The starting design is an antibody Fv aimed at the phenol hydroxylase P5 protein from Mycobacteriaceae, and the modelling cannot say with confidence where it sits on that target.

Target sequence: MLADKHSITVEPSGIELEVHDGETIMGAALRAGYRWPSLCGGDGTCSICWVEVLSGGRRLSEAGPAERDTLELVPALVRRTRVVRLACQARVQGDVRVRKTGVKPRTSGVSEAPD

Starting design: VH: EVQLVESGGGLVQPGGSLRLSCAASGFDFEDHLMNWVRQAPGKGLEWVGEIDSRGNGGTTHYAESVKGRFTISRDDSKNSLYLQMNSLKTEDTAVYYCARPGRYRLDDDDDDDFDEPWGQGTTVTVSS VL: DIVMTQTPLSLSVTPGQPASISCKSSQSLLFMGKRNILNWVLQKPGQSPQRLIYEASNRSSGVPDRFSGSGSGTDFTLKISRVEAEDVGVYYCMQFLSLPTFGQGTKLEIK

In silico complex, binder last:
Amino acid sequence: MLADKHSITVEPSGIELEVHDGETIMGAALRAGYRWPSLCGGDGTCSICWVEVLSGGRRLSEAGPAERDTLELVPALVRRTRVVRLACQARVQGDVRVRKTGVKPRTSGVSEAPD
Amino acid sequence: EVQLVESGGGLVQPGGSLRLSCAASGFDFEDHLMNWVRQAPGKGLEWVGEIDSRGNGGTTHYAESVKGRFTISRDDSKNSLYLQMNSLKTEDTAVYYCARPGRYRLDDDDDDDFDEPWGQGTTVTVSS
Amino acid sequence: DIVMTQTPLSLSVTPGQPASISCKSSQSLLFMGKRNILNWVLQKPGQSPQRLIYEASNRSSGVPDRFSGSGSGTDFTLKISRVEAEDVGVYYCMQFLSLPTFGQGTKLEIK
């Protein structure tokens, strides 16, 4: 029996994403045709992709030292009062709910402009 | 339906030790920073310390008055918060509360204003 | 640490009269130019503390509209437009912009 697939619920949009083997939160969104706020293209050196974990934090891969260092760019009050991860680094190991604004379907075809 | 229930208070002599527990229910405890706050008889509220969520590194911070003597821990599999109190002094006599602190709202449409629940408190008396 | 200073520390009020409590912080509590990270908390006799006001001016669910909070930055005020017997207790301002700290408390009594 292969491992079960997992899902990500993204609030407030209500987007539900299927996770494929070893995918990060951002990776699953991009594959499913969404745009995720990011400046560094997902290499974990900027904090723009950060996400609040609403439930299932233990079902994400453990944050390594580099991710934790980058998360220090998130304002301290946010980090103290919310569970935060880098969506480009956190690999999904079970169902999770997250909060991130600005996750939107990619526009089709003609333009590379954002929504 | 969020509940916090402290236990483990009692009478202890100076220099003694005591371990308090806080049982949490009605929310995803593992994802939340938790506080201990105390109140000496006839006095105001005093923050004792905090423990961050495991996802944020599980880091602890303490008020200077208890640093080195008190240790906060959590067991997320049991939804439980603990306060180990060592080298107790008479000035540690207080009601001890566990509390889930407030959250910063991220935007104007974020109505994720959680209640900031406090437990009922457990009384610690340090007396010879 | 951010020091929270309340005045008065004790307040005796005839029922039906207004009450006003001041809270001053040693640093601005206005985070990122948007929200003041200040709560007002009431502890009624024999009870656990309960939040009345969050973000300086927002009433928690179930709090009567005779309670109002105002202020920004370092100066904050809690007002009760008409004090009732059930309002007796100790009022605290507190901040959690950094490690949490409380004001000294203001004991409200009925004359």
């Amino acid at each position: 029996m292969l491992a079960d697939k997992h899902s990500i619920t993204v609030e407030p949009s209500g987007i539900e994403l299927e996770v494929h083997d070893g995918e990060t939160i951002m990776g699953a969104a991009l594959r499913a045709g969404y745009r995720w706020p990011s400046l560094c293209g997902g290499d974990g050196t900027c904090s723009i992709c950060w996400v609040e974990v609403l439930s299932g934090g233990r079902r994400l891969s453990e944050a390594g030292p580099a991710e934790r260092d980058t998360l220090e760019l998130v304002p301290a009050l946010v980090r103290r009062t919310r569970v935060v991860r880098l969506a480009c680094q956190a690999r999904v190991q079970g169902d999770v709910r997250v909060r991130k604004t600005g996750v939107k379907p990619r526009t089709s075809g003609v333009s590379e402009a954002p929504d | 339906e969020v509940q916090l229930v402290e236990s483990g208070g009692g009478l202890v002599q100076p220099g003694g030790s005591l371990r308090l527990s806080c049982a949490a229910s009605g929310f995803d405890f593992e994802d939340h920073l938790m506080n201990w706050v105390r109140q000496a008889p006839g006095k105001g509220l005093e923050w004792v310390g905090e423990i961050d969520s495991r996802g944020n590194g599980g880091t602890t911070h303490y008020a200077e008055s208890v640093k080195g003597r008190f240790t906060i821990s959590r067991d997320d599999s049991k939804n439980s918060l603990y306060l180990q109190m060592n080298s107790l002094k008479t000035e540690d006599t207080a009601v001890y509360y566990c509390a889930r602190p407030g959250r910063y709202r991220l935007d104007d449409d974020d109505d994720d204003d959680f209640d900031e629940p406090w437990g009922q408190g457990t009384t610690v008396t340090v007396s010879s | 640490d951010i020091v929270m200073t309340q005045t008065p520390l004790s307040l005796s009020v005839t029922p039906g009269q207004p009450a006003s409590i001041s809270c001053k912080s040693s640093q601005s509590l206005l985070f990122m130019g948007k929200r003041n990270i200040l709560n007002w908390v009431l502890q009624k006799p024999g009870q656990s503390p309960q939040r009345l006001i969050y973000e300086a001016s927002n009433r928690s669910s179930g709090v009567p509209d005779r309670f109002s909070g105002s202020g920004s930055g370092t100066d904050f005020t809690l007002k009760i437009s008409r004090v009732e017997a059930e309002d007796v207790g100790v009022y605290y301002c507190m901040q959690f912009l950094s490690l949490p700290t409380f004001g000294q408390g203001t004991k409200l009594e009925i004359k």

Every structure and every shift in binding described here is a computed prediction, with no measurement to confirm it. Binder residues are labelled heavy or light, and numbering runs sequentially along each chain rather than by an antibody scheme. Each step is compared with the parent sequence, the best design up to that point.

## Step 1: Light position 37

Q: Light I37, in CDR-L1, has no assignable contacts while the pose is unsettled. Would I to E at light position 37 improve our hit?

A: No, the prediction is a setback. The pose stays uncertain, so contacts cannot explain why.

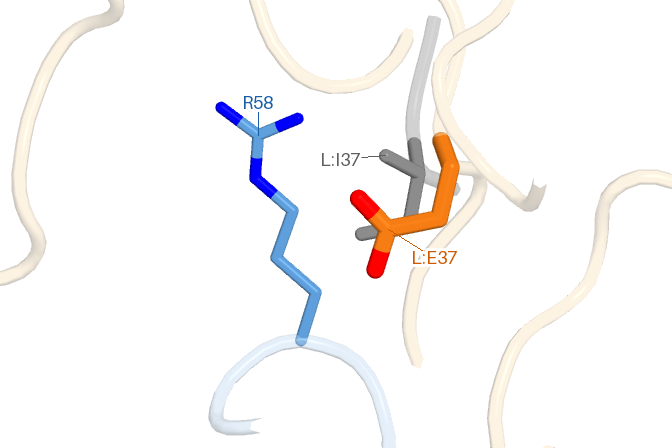
I to E at light position 37, with the old binder laid onto the new pose, the old side chain gray, the new one orange and target R58 blue. Only one of the repeated predictions is pictured each time, with dashes for its possible hydrogen bonds; only those that persist from model to model count as bonds in the text.

## Step 2: Heavy 112 and light 98

Q: Neither heavy D112 (CDR-H3) nor light S98 (CDR-L3) has a known partner. What happens if we go with D to H at heavy position 112 plus S to Y at light position 98?

A: Predicted binding is roughly unchanged, and there is still no reliable pose. Neither swap is carried forward.

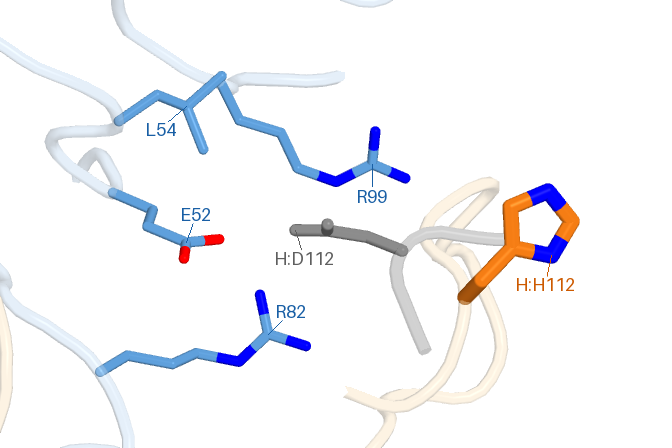
D to H at heavy position 112, with target E52, L54, R82 and R99.

## Step 3: Light position 31

Q: Light F31 is an aromatic residue in CDR-L1, its contacts also unknown. Would you keep or drop F to R at light position 31?

A: Drop it, since modelled binding suffers. This variant cannot be placed reliably either.

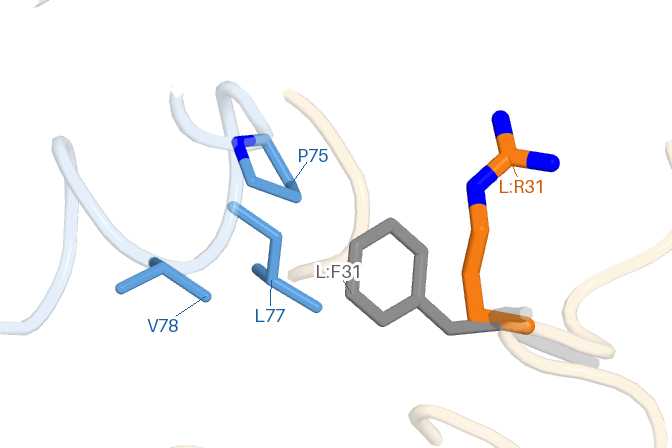
F to R at light position 31, with target P75, L77 and V78.

## Step 4: Heavy position 106

Q: Heavy L106 is a hydrophobic residue in CDR-H3, again without defined contacts. Does L to R at heavy position 106 hurt binding?

A: Yes, it is predicted to hurt. The pose remains unresolved, though the position may prefer a nonpolar side chain.

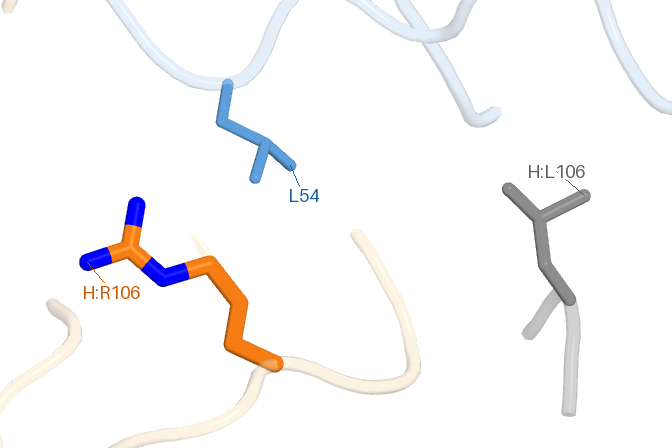
L to R at heavy position 106, with target L54 and the old binder laid onto the new pose.

## Step 5: Heavy position 31

Q: The parent sequence is still the start, so what heavy D31 in CDR-H1 touches is unclear. With D to E at heavy position 31, does the binder hold on any differently?

A: Yes, it is expected to hold on far better, and this becomes the parent sequence. A confident pose appears, with heavy E31 resting against target S55 and hydrogen bonding to the backbone of target G56 and G57. The extra methylene probably lets the carboxylate reach this glycine loop.

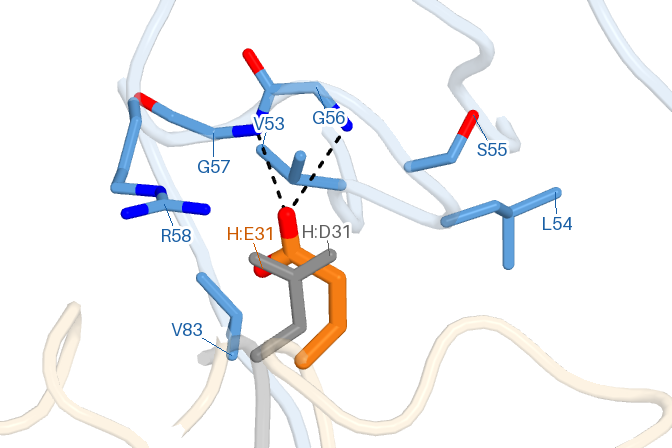
D to E at heavy position 31, with target S55, G56, G57 and their neighbours.

## Step 6: Heavy position 109

Q: Heavy D109 in CDR-H3 makes no lasting contact with the target. Would binding be better or worse after D to E at heavy position 109?

A: Far better, by prediction, so the swap joins the parent sequence. Heavy E109 takes over the salt bridges to target R82 and R99 from heavy D110 and lies against R99, though it also nears the like-charged target E52. Heavy D108 gains a salt bridge to target R99, plus packing and a hydrogen bond with target T101. The longer acid seems to align this acidic loop better with the arginines.

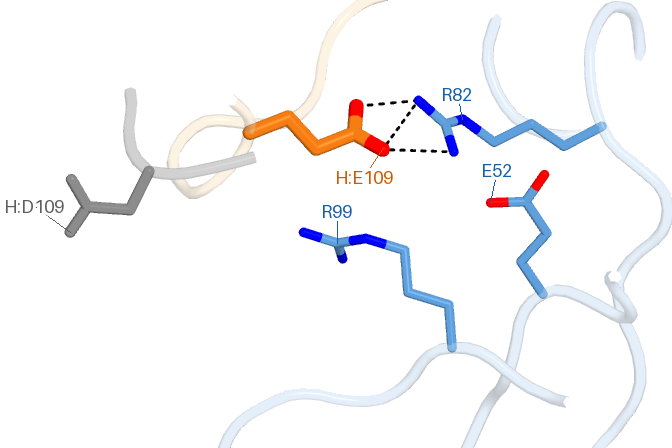
D to E at heavy position 109, with target E52, R82 and R99.

## Step 7: Heavy position 103

Q: Heavy R103 in CDR-H3 forms a salt bridge with target E52 and leans on target T81 and R82, despite sharing the latter's charge. Would R to Y at heavy position 103 improve our hit?

A: No, it is a large predicted setback. The pose becomes uncertain, plausibly because tyrosine cannot replace the charge pairing with target E52.

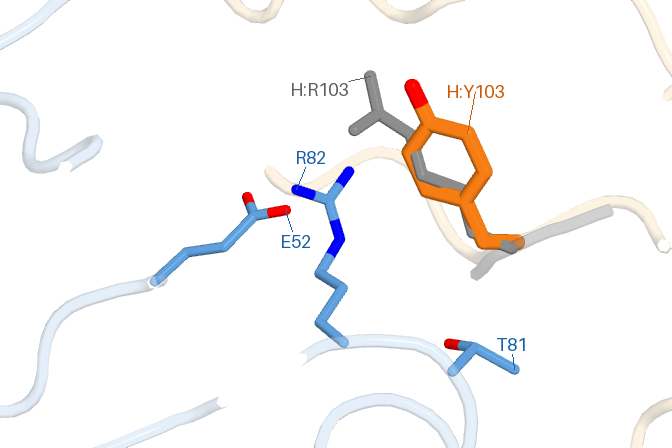
R to Y at heavy position 103, with target E52, T81 and R82.

## Step 8: Heavy position 56

Q: Heavy N56 in CDR-H2 hydrogen bonds to the backbone of target R79 and R82 and sits against target V83. What happens with N to Y at heavy position 56?

A: Computed binding gets much weaker, and the binder loses its clear placement. A bulky ring probably cannot reproduce the small amide's close fit to the backbone.

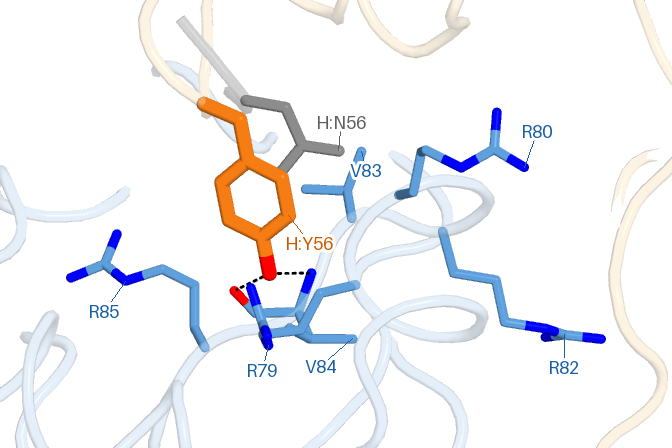
N to Y at heavy position 56, with target R79, R82, V83 and nearby residues.

## Step 9: Heavy position 109 again

Q: Heavy E109 pairs with target R82 and R99, close to the acidic target E52. Would you keep or drop E to W at heavy position 109?

A: Drop it, as predicted binding suffers badly. Heavy W109 meets target P12 instead, and the interface shifts. Heavy D28 lets go of target S55 and R97, and heavy R103 stops packing against target R82, while heavy L33 and Y104 gain contacts with target R80 and T81, respectively. Those gains apparently cannot repay the lost salt bridges.

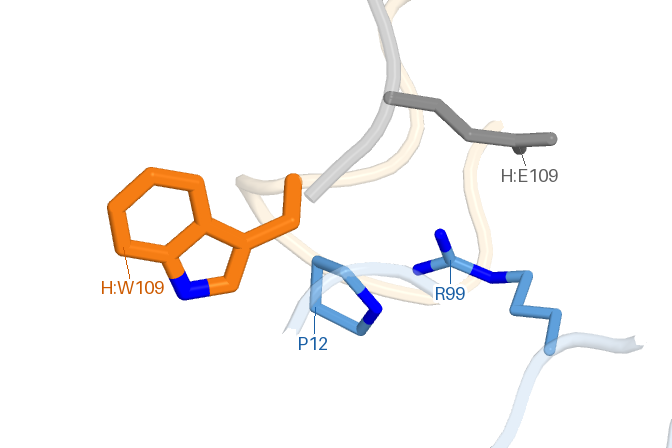
E to W at heavy position 109, with target P12 and R99 and the old binder laid onto the new pose.

## Step 10: Heavy position 31 again

Q: Heavy E31 contacts target S55 and the backbone of target G56 and G57. Does E to N at heavy position 31 hurt binding?

A: Yes, in the model it does. Heavy N31 bonds to the backbone of target L54 and touches target V83, while heavy D28 loses its salt bridge to target R97. Heavy R54 moves away from the like-charged target R58, evidently too little compensation. Asparagine, like aspartate, may be too short for the glycine loop.

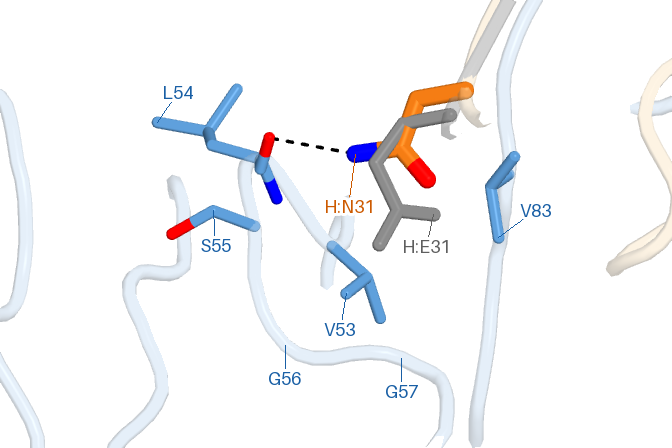
E to N at heavy position 31, with target V53 through G57 and V83.

## Step 11: Light position 98

Q: Light S98 only grazes target R80. With S to W at light position 98, does the binder hold on any differently?

A: Yes, it is predicted to lose much of its hold. No dependable pose remains, perhaps because there is little room for tryptophan in this binding arrangement. The tyrosine in step 2 says little about that, having come with another swap and before any settled pose.

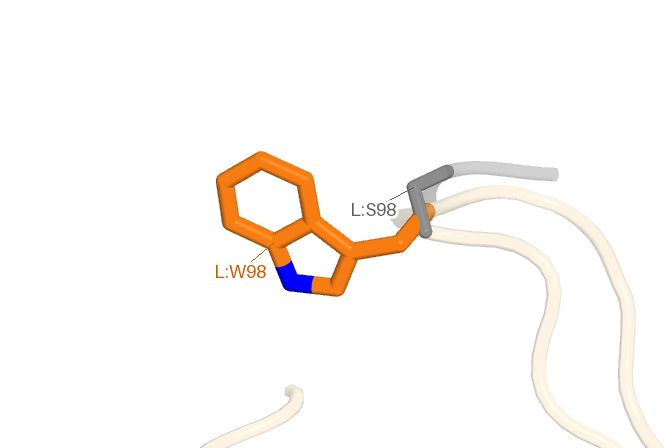
S to W at light position 98, with the variant laid onto the earlier pose and no target residue close enough to draw.

## Step 12: Light position 98 again

Q: The parent sequence retains light S98, just brushing target R80. Would binding be better or worse after S to R at light position 98?

A: Far worse, the computation suggests. Light R98 also just brushes target R80, while heavy D108 loses its salt bridge to target R99 and heavy E109 moves away from target E52. Bulk or charge repulsion could contribute, but the contacts do not clearly explain so large a drop.

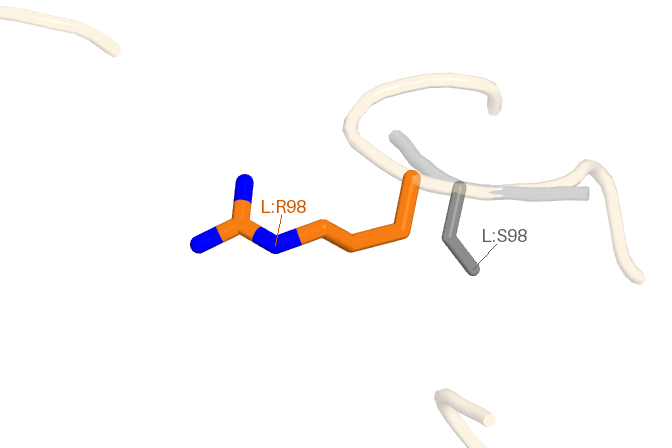
S to R at light position 98, with no target residue close enough to draw.

## Step 13: Heavy 102 and 106

Q: In CDR-H3, heavy G102 skims target T81, and heavy L106 nestles against target W50, V78 and R82. Would G to A at heavy position 102 plus L to I at heavy position 106 improve our hit?

A: No, the prediction is a major setback. Heavy A102 still skims target T81, but heavy I106 loses target V78. Heavy D108 gives up target R99 and T101 as heavy D110 regains its bridges to target R82 and R99. Either the added methyl or the altered branching could reshape the loop, and this step cannot separate them.

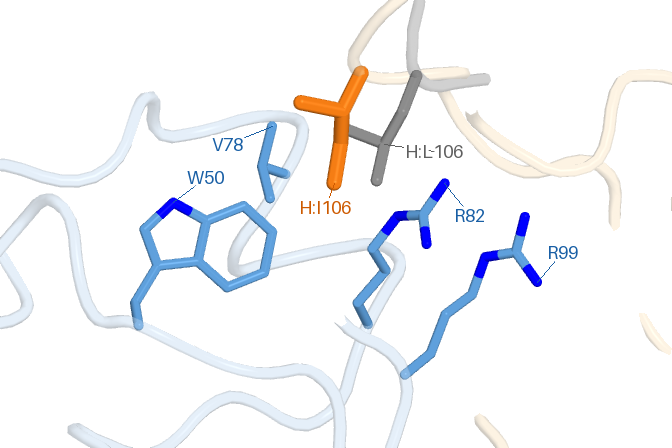
L to I at heavy position 106, with target W50, V78, R82 and R99.

## Step 14: Heavy 53 and light 32

Q: Heavy S53 (CDR-H2) has faint contact with target V83, and light M32 (CDR-L1) rests on target P75. What happens with S to A at heavy position 53 plus M to D at light position 32?

A: Predicted binding improves, and both swaps are kept. Heavy A53 stays in faint contact with target V83, light D32 has no consistent partner, and heavy R54 moves away from target R58. Reduced repulsion may help, but the contacts offer little explanation, and neither swap can be credited alone.

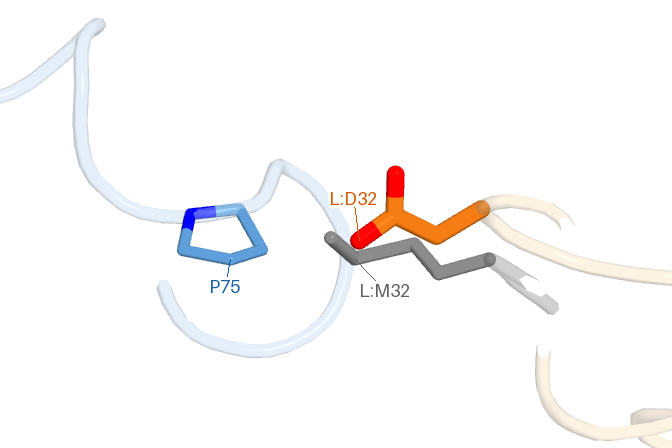
M to D at light position 32, with target P75.

## What this target wants

The best design overall comes from step 14: VH: EVQLVESGGGLVQPGGSLRLSCAASGFDFEEHLMNWVRQAPGKGLEWVGEIDARGNGGTTHYAESVKGRFTISRDDSKNSLYLQMNSLKTEDTAVYYCARPGRYRLDDEDDDDFDEPWGQGTTVTVSS VL: DIVMTQTPLSLSVTPGQPASISCKSSQSLLFDGKRNILNWVLQKPGQSPQRLIYEASNRSSGVPDRFSGSGSGTDFTLKISRVEAEDVGVYYCMQFLSLPTFGQGTKLEIK

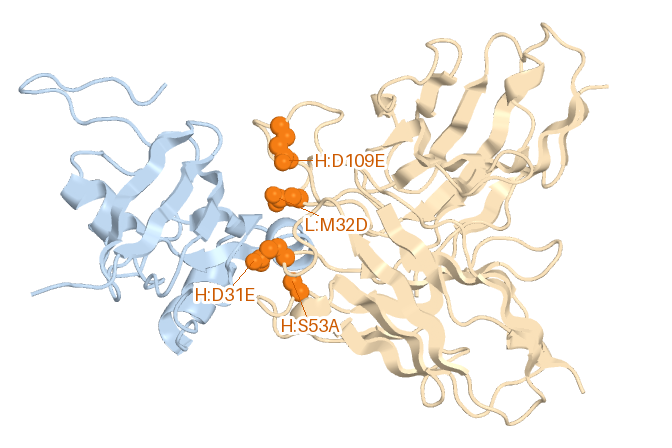
The whole final complex, with the target pale blue, the binder pale orange and side chains that differ from the start as orange spheres.

With heavy E31, A53 and E109 and light D32, this design has a confident modelled interface and is predicted to bind far better than the start.

The predictions favor acids with enough reach: glutamate at heavy 31 for the backbone of target G56 and G57, and at heavy 109 for target R82. They also favor arginine at heavy 103 opposite target E52, and a compact amide at heavy 56 for the backbone of target R79 and R82. Heavy D28, E30 and E50, all untested, add salt bridges to target R97, R58 and R80, respectively.

Nonpolar contacts gather around the target's helix. Heavy L106 covers target W50 and V78, heavy Y104 meets target L77 and V78, and light F31 and I37 share target L77. Light 98 appears best kept small, its backbone bonding to target R80 in the final model.

The predictions argue against charges at heavy 106, light 31 and light 37, against the aromatic replacements tried at heavy 56, 103 and 109, and against tryptophan or arginine at light 98. Even the mild-looking pair of alanine at heavy 102 and isoleucine at heavy 106 is expected to be costly.